Changing a minibinder against an AraC effector-binding domain-containing protein

The target is an AraC effector-binding domain-containing protein from Mycobacteriales.

Target sequence: MPFVIVERKETLVAGLAVRSPKRALGKARDKDLERTWSTLLAQNVDKPLASAYVDHAPEINSYYTQIVGYECTSIEQVARGHLVSRIPAGTYAKFSSVGTFPDLFDALWGQIRDAEESHQIQRSYTGDFEFYPHAFGIDLYVAIVPPVTR

Starting binder sequence: SRRREIERLAREFLALRAGAPRERRAQILKIFTQLLLDRFGRDAIAEFFAAMTPEELDGVLADVRDAWRRYQ

Modelled complex:
Amino acid sequence: MPFVIVERKETLVAGLAVRSPKRALGKARDKDLERTWSTLLAQNVDKPLASAYVDHAPEINSYYTQIVGYECTSIEQVARGHLVSRIPAGTYAKFSSVGTFPDLFDALWGQIRDAEESHQIQRSYTGDFEFYPHAFGIDLYVAIVPPVTR
Amino acid sequence: SRRREIERLAREFLALRAGAPRERRAQILKIFTQLLLDRFGRDAIAEFFAAMTPEELDGVLADVRDAWRRYQ
Repeated sequence: MPFVIVERKETLVAGLAVRSPKRALGKARDKDLERTWSTLLAQNVDKPLASAYVDHAPEINSYYTQIVGYECTSIEQVARGHLVSRIPAGTYAKFSSVGTFPDLFDALWGQIRDAEESHQIQRSYTGDFEFYPHAFGIDLYVAIVPPVTR
Repeated sequence: SRRREIERLAREFLALRAGAPRERRAQILKIFTQLLLDRFGRDAIAEFFAAMTPEELDGVLADVRDAWRRYQ
């Protein structure tokens, strides 16, 4: 129900960077995020849309940077003028939601908060990312410290 | 003002929608409604749609319906 633990190879998210975005801080006060999405979307890159959250901000338990963009399978796919984030291979908690809008996002962030507060996951902040497989779904990958193995 | 900003976002969305591949249009709508929710709260979503003409709204709802069919 709330998440599955997955191992992933390195994930490439390319696009445009927004520094200190309100979304990454849990607040929507940064007008640059809106403009950045509009700029990226107007370029019509033929790749699956994605966001990445990078540059750990320990003082607020979040990230300083959001990459607004698309998933690549190799750096050769990065369009001219775009940045690429290399999100490390490792262990992730995958949260997926499917529903009718507008209720999706509140439920996902609540699930992540609950999982962390109940110690089901320990976030590592090595980079998170989200995919939008269709208009009614979000796949959110939260970087975690690997569970203890024997 | 809040109302003027919501109307501007509706116009911007419609312009981006018009230039986008059909398959991406519902995803663009999702991104814009999340931006509205984050910035102005849930009530802004209704105002965003109210800023569209009936013909524009019909087109947008058709995009959502088509995306739902593809998902199933």

Every structure and binding effect here is a prediction from computer-modelled interfaces, and none is a measurement.

1. Is binding worse or better with G to A at position 19 and Q to E at position 34 of the binder? Worse, by prediction, so the starting design remains the reference. A19, in helix 1, keeps glycine's backbone hydrogen bond to target N44. Position 34, in helix 2, leaves target F105 for I138. Burying a negative charge among such nonpolar groups may be costly, though the two changes cannot be separated.

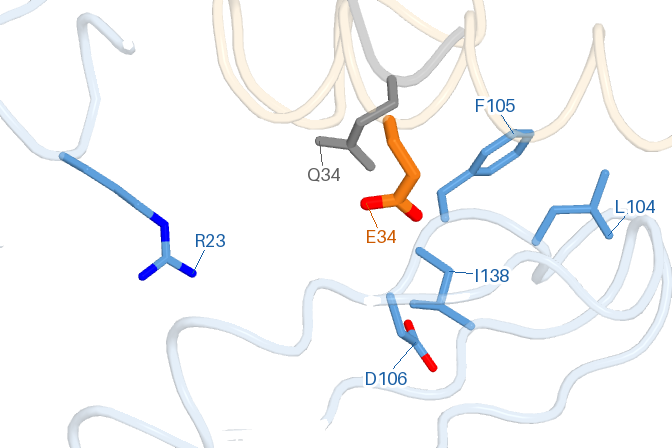
Q to E at position 34 near target F105 and I138, with the old side chain gray, the new one orange and target residues blue. These views use one predicted model apiece and draw its polar contacts as dashes; a bond that most other predictions lack is treated as absent in the text.

2. Can F to D at position 49 and W to F at position 68 be regarded as beneficial? No, they are predicted to be detrimental. Binder F49, in helix 3, rests against target F101, a contact that aspartate loses. In helix 4, F68 still meets target F136, as binder Y71 now does, but offers a smaller ring. Either loss of aromatic surface could be responsible.

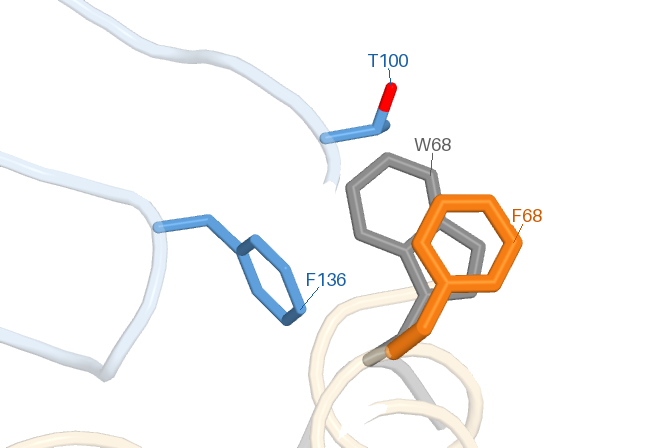
W to F at position 68, with target T100 and F136.

3. What verdict would you give Q to L at position 27 and D to S at position 43? Favourable; predicted binding goes up, and this variant becomes the reference. In helix 2, Q27 hydrogen-bonds to the backbone of target Y132, whereas leucine lies against target L49 and Y132, a nonpolar patch that plausibly suits it. Position 43 has no lasting target contact either way, although removing its charge could matter indirectly.

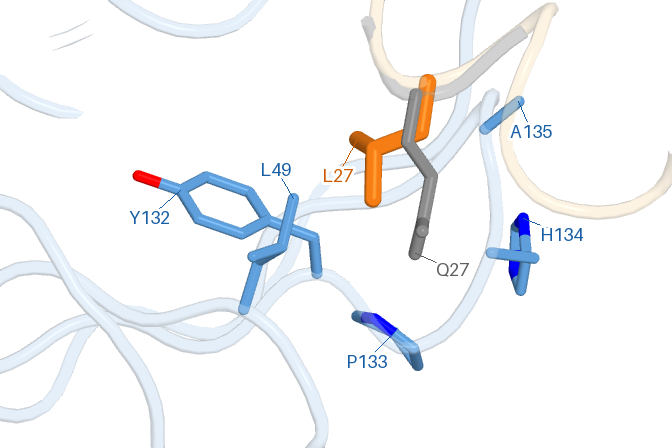
Q to L at position 27, with target L49, Y132 and A135.

4. Is binding worse or better with E to W at position 12 and L to K at position 16? Far worse in the prediction. In the reference's helix 1, E12 hydrogen-bonds to target S38, and L16 fits against target S38, L41 and A42. The variant cannot be placed reliably on the target, so its contacts are unknown. A bulky ring replacing a hydrogen-bonding group and a charge on a largely nonpolar patch are both suspects.

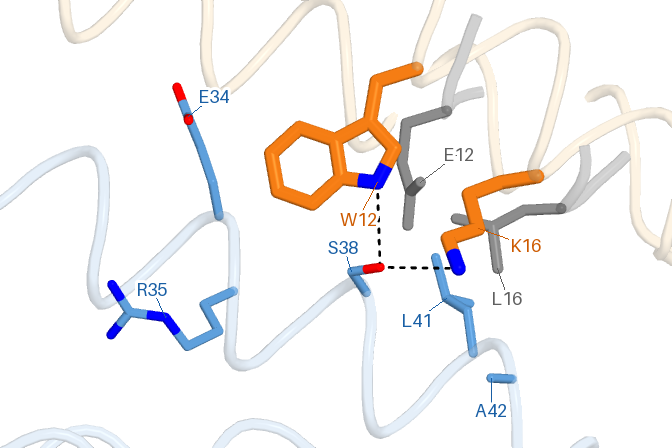
E to W at position 12 and L to K at position 16, with target S38, L41 and A42.

5. Can K to R at position 30 and Q to R at position 34 be regarded as beneficial? Yes, the model finds them beneficial, and both enter the reference. Binder R34 keeps glutamine's contact with target F105 and adds a salt bridge to target E130. Binder R30 stays on target F101 but loses lysine's contact with A135 and hydrogen bond to the G137 backbone. Arginine's flat, charged tip suits aromatic and acidic neighbours, which may explain the pair's gain.

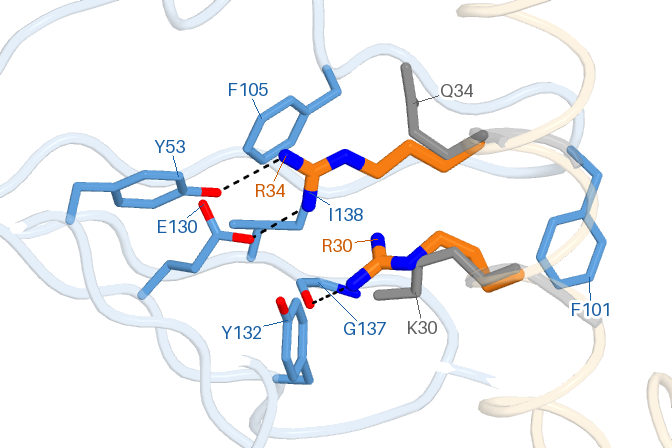
K to R at position 30 and Q to R at position 34, with target F101, F105 and E130.

6. What verdict would you give L to M at position 27 and F to Y at position 49? Favourable; computed binding rises, and this is the new reference. Methionine keeps leucine's contacts with target Y132 and A135 and trades target L49 for H134. Binder R30 now also meets target Y132 and hydrogen-bonds to the H134 backbone. Flexible methionine may follow this loop better. Position 49 now has no stable target contact with either ring, but its contribution cannot be excluded.

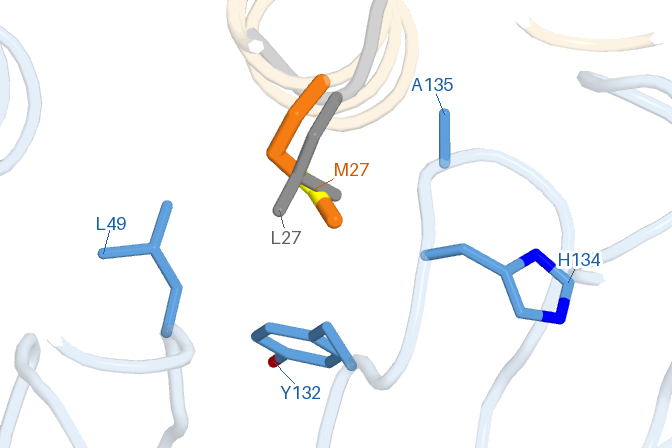
L to M at position 27, with target L49, Y132, H134 and A135.

7. Is binding worse or better with L to Y at position 9 and R to E at position 39? Neither; the prediction is about unchanged, and the reference stays. Y9 leans on target E34 as leucine does. Binder R39, ending helix 2, forms a salt bridge with E34 but sits near the positive target K31. Glutamate loses both and lies beside the negative target D30. With mixed charges here, neither sign may have a clear advantage.

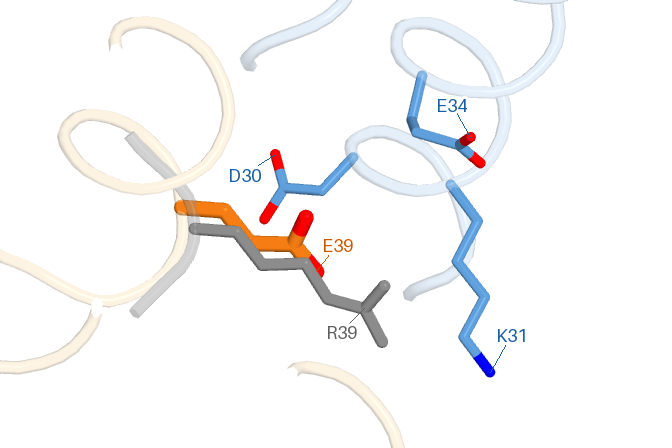
R to E at position 39, with target D30, K31 and E34.

8. Can M to L at position 27 and W to F at position 68 be regarded as beneficial? No, they are detrimental in the model. Leucine returns to target L49 and gives up H134 and A135, while binder T33 loses target F101 and P102. F68 still touches target F136. The result fits a preference for methionine, but the smaller ring at 68 also appears in variant 2 and could bear the blame.

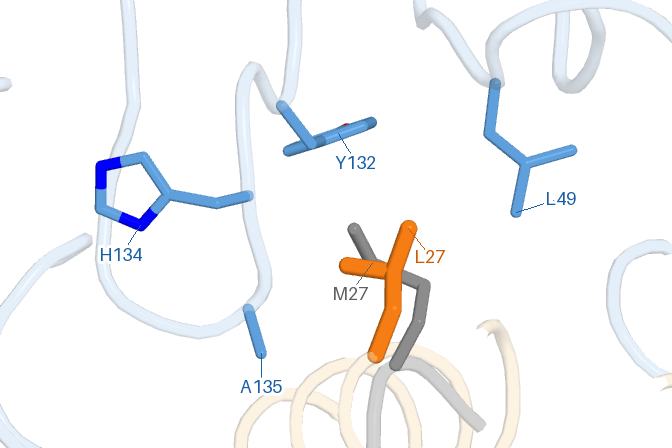
M to L at position 27, with target L49, Y132, H134 and A135.

9. What verdict would you give R to H at position 39 and R to Y at position 42? Unfavourable; predicted binding goes down. H39 replaces the salt bridge to target E34 with a hydrogen bond. Y42, in helix 3, keeps contact with target P102 but loses arginine's salt bridges to target D103 and D106. Since variant 7 tolerates losing R39, the missing charge at 42 is the likelier cause.

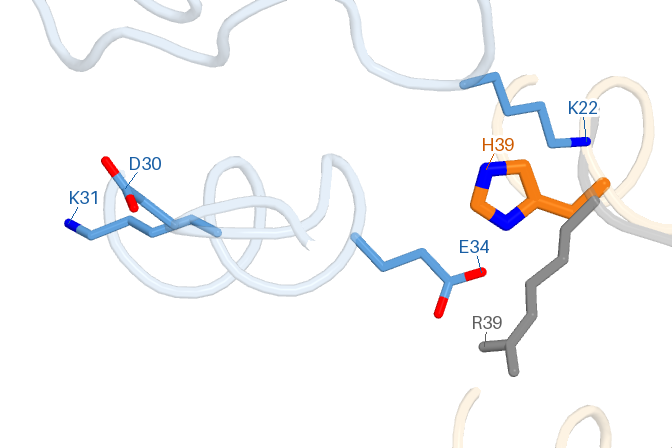
R to H at position 39, with target D30, K31 and E34.

10. Is binding worse or better with E to I at position 12 and F to L at position 32? Worse, as modelled. Isoleucine cannot make E12's hydrogen bond to target S38 and only grazes the surface. Position 32, in helix 2, just brushes target S38 and L41 with either residue, yet its neighbour T33 loses target F101 and P102. The lost bond may matter, as may weaker support within the binder.

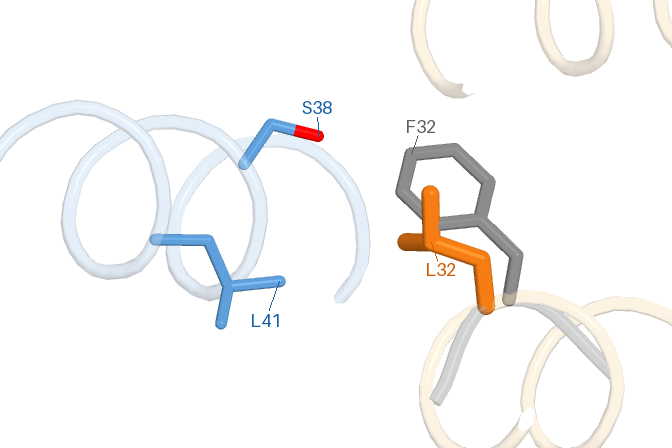
F to L at position 32, with target S38 and L41.

11. Can L to R at position 9 and R to Q at position 30 be regarded as beneficial? No, they are predicted to be inconsequential, and neither is kept. R9 lies against target E34 like leucine, while binder R8 loses its salt bridge there. Q30 loses target Y132, H134 and I138 but gains L104, retaining F101, F105 and hydrogen bonds to the A135 and G137 backbone. Those retained contacts may be enough without a positive charge.

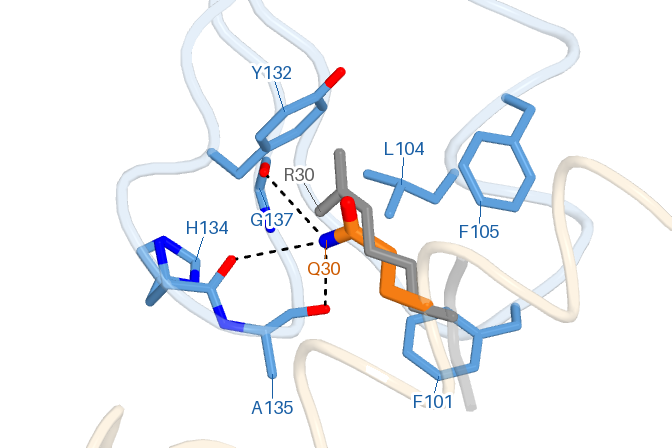
R to Q at position 30, with target F101, F105, A135 and G137.

12. What verdict would you give L to Y at position 9 and D to Y at position 38? Unfavourable; expected binding falls. Y9 again rests on target E34. Binder D38, in helix 2, has no consistent target contact, and tyrosine merely skims target R29 and D30. Binder R30 loses target F105 and Y132, although binder R34 gains hydrogen bonds to target Y53 and Y132. Y9 is tolerated in variant 7, so suspicion falls on position 38, though the contacts give no clear cause.

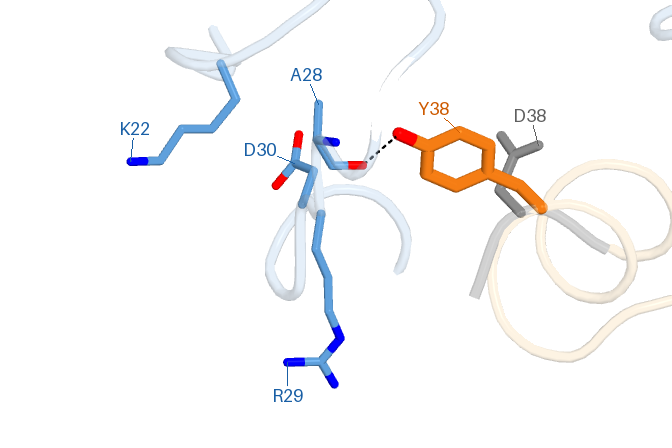
D to Y at position 38, with target R29 and D30.

13. Is binding worse or better with L to Q at position 29 and T to W at position 33? The prediction is worse. Both helix 2 positions keep their partners: target F101 for 29, and F101 and P102 for 33. However, binder I45 loses target P102, and binder R30 loses its hydrogen bond to the A135 backbone. Tryptophan may crowd its neighbours, and polar glutamine may suit the F101 ring less than leucine does.

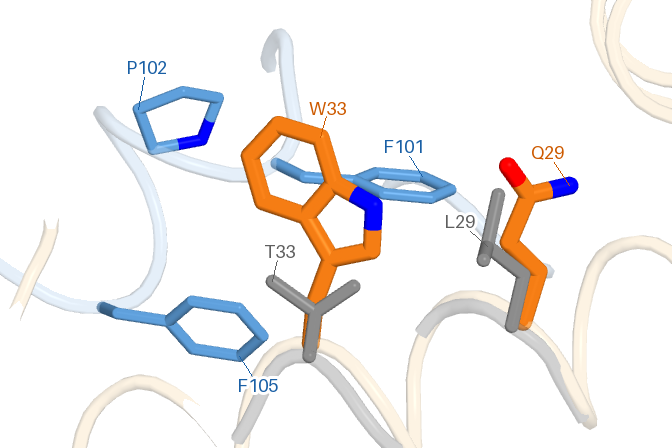
L to Q at position 29 and T to W at position 33, with target F101 and P102.

14. Can L to Y at position 16 and M to Q at position 27 be regarded as beneficial? No, they are predicted to be strongly detrimental. Y16 keeps leucine's partners and even adds a hydrogen bond to the backbone of target S38. Q27 shifts from target H134 and A135 toward L49. Binder L29 and R30 lose target F101, while binder Y49 gains it. An oversized ring at 16 may unsettle the fit, compounded by a polar residue at 27.

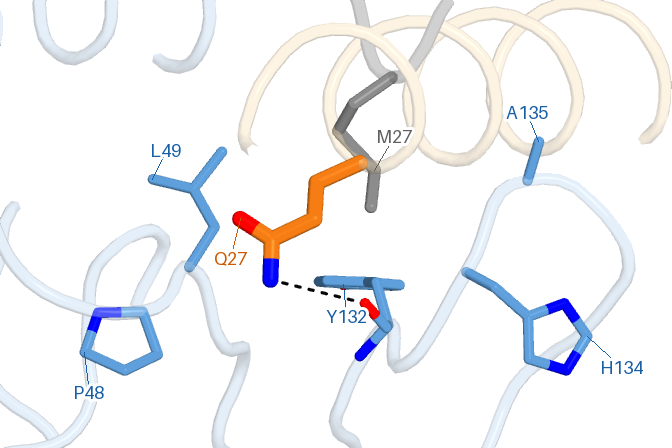
M to Q at position 27, with target L49, Y132, H134 and A135.

15. What verdict would you give E to Y at position 12 and A to G at position 67? Unfavourable; modelled binding drops. Y12 touches target S38 without glutamate's hydrogen bond. In helix 4, glycine lacks the methyl group that A67 sets against target F136, and binder Y71 loses that ring too. Glycine also tends to loosen helices, so either change could be costly.

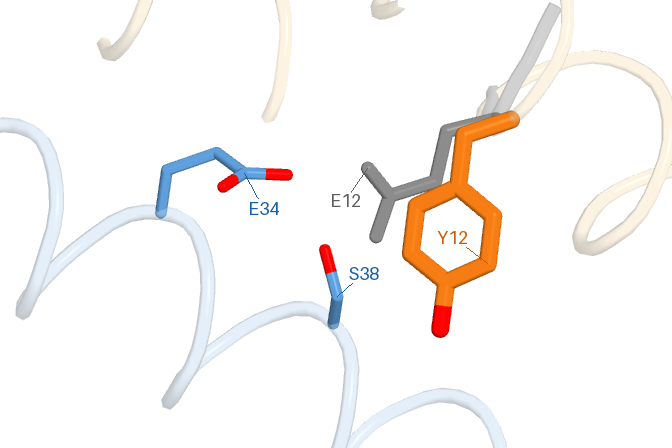
E to Y at position 12, with target E34 and S38.

16. Is binding worse or better with R to H at position 24 and W to D at position 68? Much worse, by prediction. R24, early in helix 2, hydrogen-bonds to the backbone of target V45, which the shorter histidine scarcely reaches. D68 remains against target F136 but presents a small charged group instead of a broad ring, and binder Y71 loses target V98. The pair probably weakens separate parts of the interface at once.

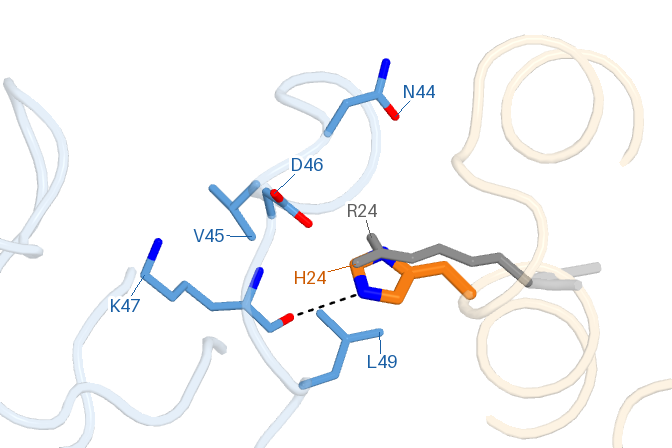
R to H at position 24, with target V45 and K47.

17. Can L to F at position 16 and A to I at position 26 be regarded as beneficial? No, the model finds them highly detrimental. F16 keeps target S38, L41 and A42. In helix 2, A26 only lightly meets target F101 and A135, whereas isoleucine presses on both and on F136, and binder M27 loses target H134. Extra bulk at either position may prop the surfaces apart.

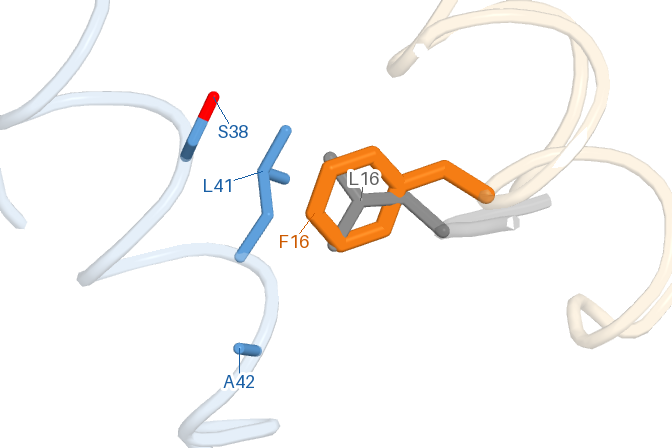
L to F at position 16, with target S38, L41 and A42.

18. What verdict would you give A to F at position 26 and L to M at position 37? Unfavourable; predicted binding falls sharply. M37, in helix 2, keeps leucine's contact with target F105. F26 lies against target F101, A135 and F136, but binder M27 loses target H134 and A135, and binder R30 loses Y132. As in variant 17, enlarging position 26 seems to displace useful neighbours, though it is never changed alone.

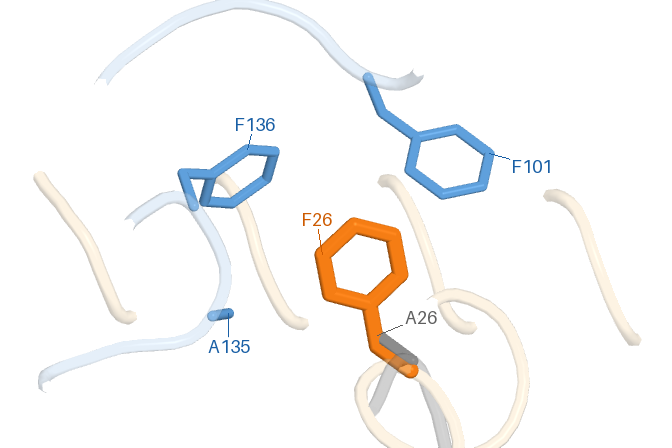
A to F at position 26, with target F101, A135 and F136.

The best design overall is variant 6, which carries M27, R30, R34, S43 and Y49. It is predicted to bind far better than the start, with a confidently modelled interface.

Final binder sequence: SRRREIERLAREFLALRAGAPRERRAMILRIFTRLLLDRFGRSAIAEFYAAMTPEELDGVLADVRDAWRRYQ

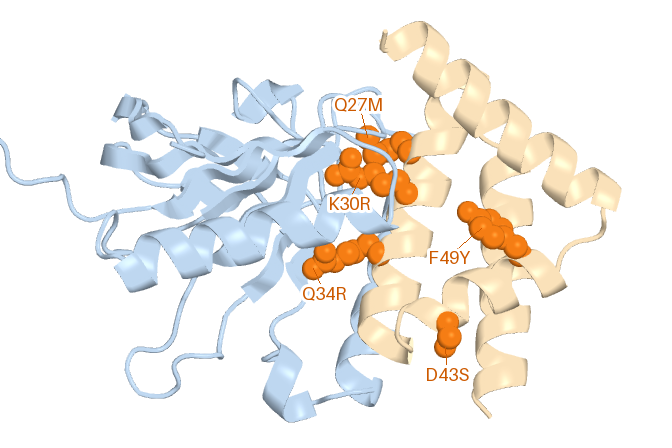
The final complex, with the target pale blue, the binder pale orange and side chains that differ from the start as orange spheres.

What does this target want from a binder? Because the changes come in pairs, preferences at single positions are inferences. The predictions favor a nonpolar core: binder L16, I28, I31 and L35 along the target helix bearing W37 and L41, and binder L29, T33 and L37 around target F101 and F105. They favor a flexible nonpolar residue such as methionine at 27, beside target Y132 and H134, and a broad ring at 68, with A67 and Y71 around target F136.

Among polar contacts, the predictions favor a long hydrogen-bonding side chain at 30, arginine or perhaps glutamine, to reach the target backbone at A135 and G137. They also favor arginine at 34 against target F105, at 42 for target D103 and D106, and at 24 for the target V45 backbone, along with glutamate at 12 for target S38. Positions 9 and 39 appear more forgiving.

The predictions argue against aromatic or charged residues at 16, added bulk at 26 or 33, acids at 34, 49 or 68, and glycine at 67. A bigger side chain that touches more of this target can still lower predicted binding, apparently by displacing its neighbours.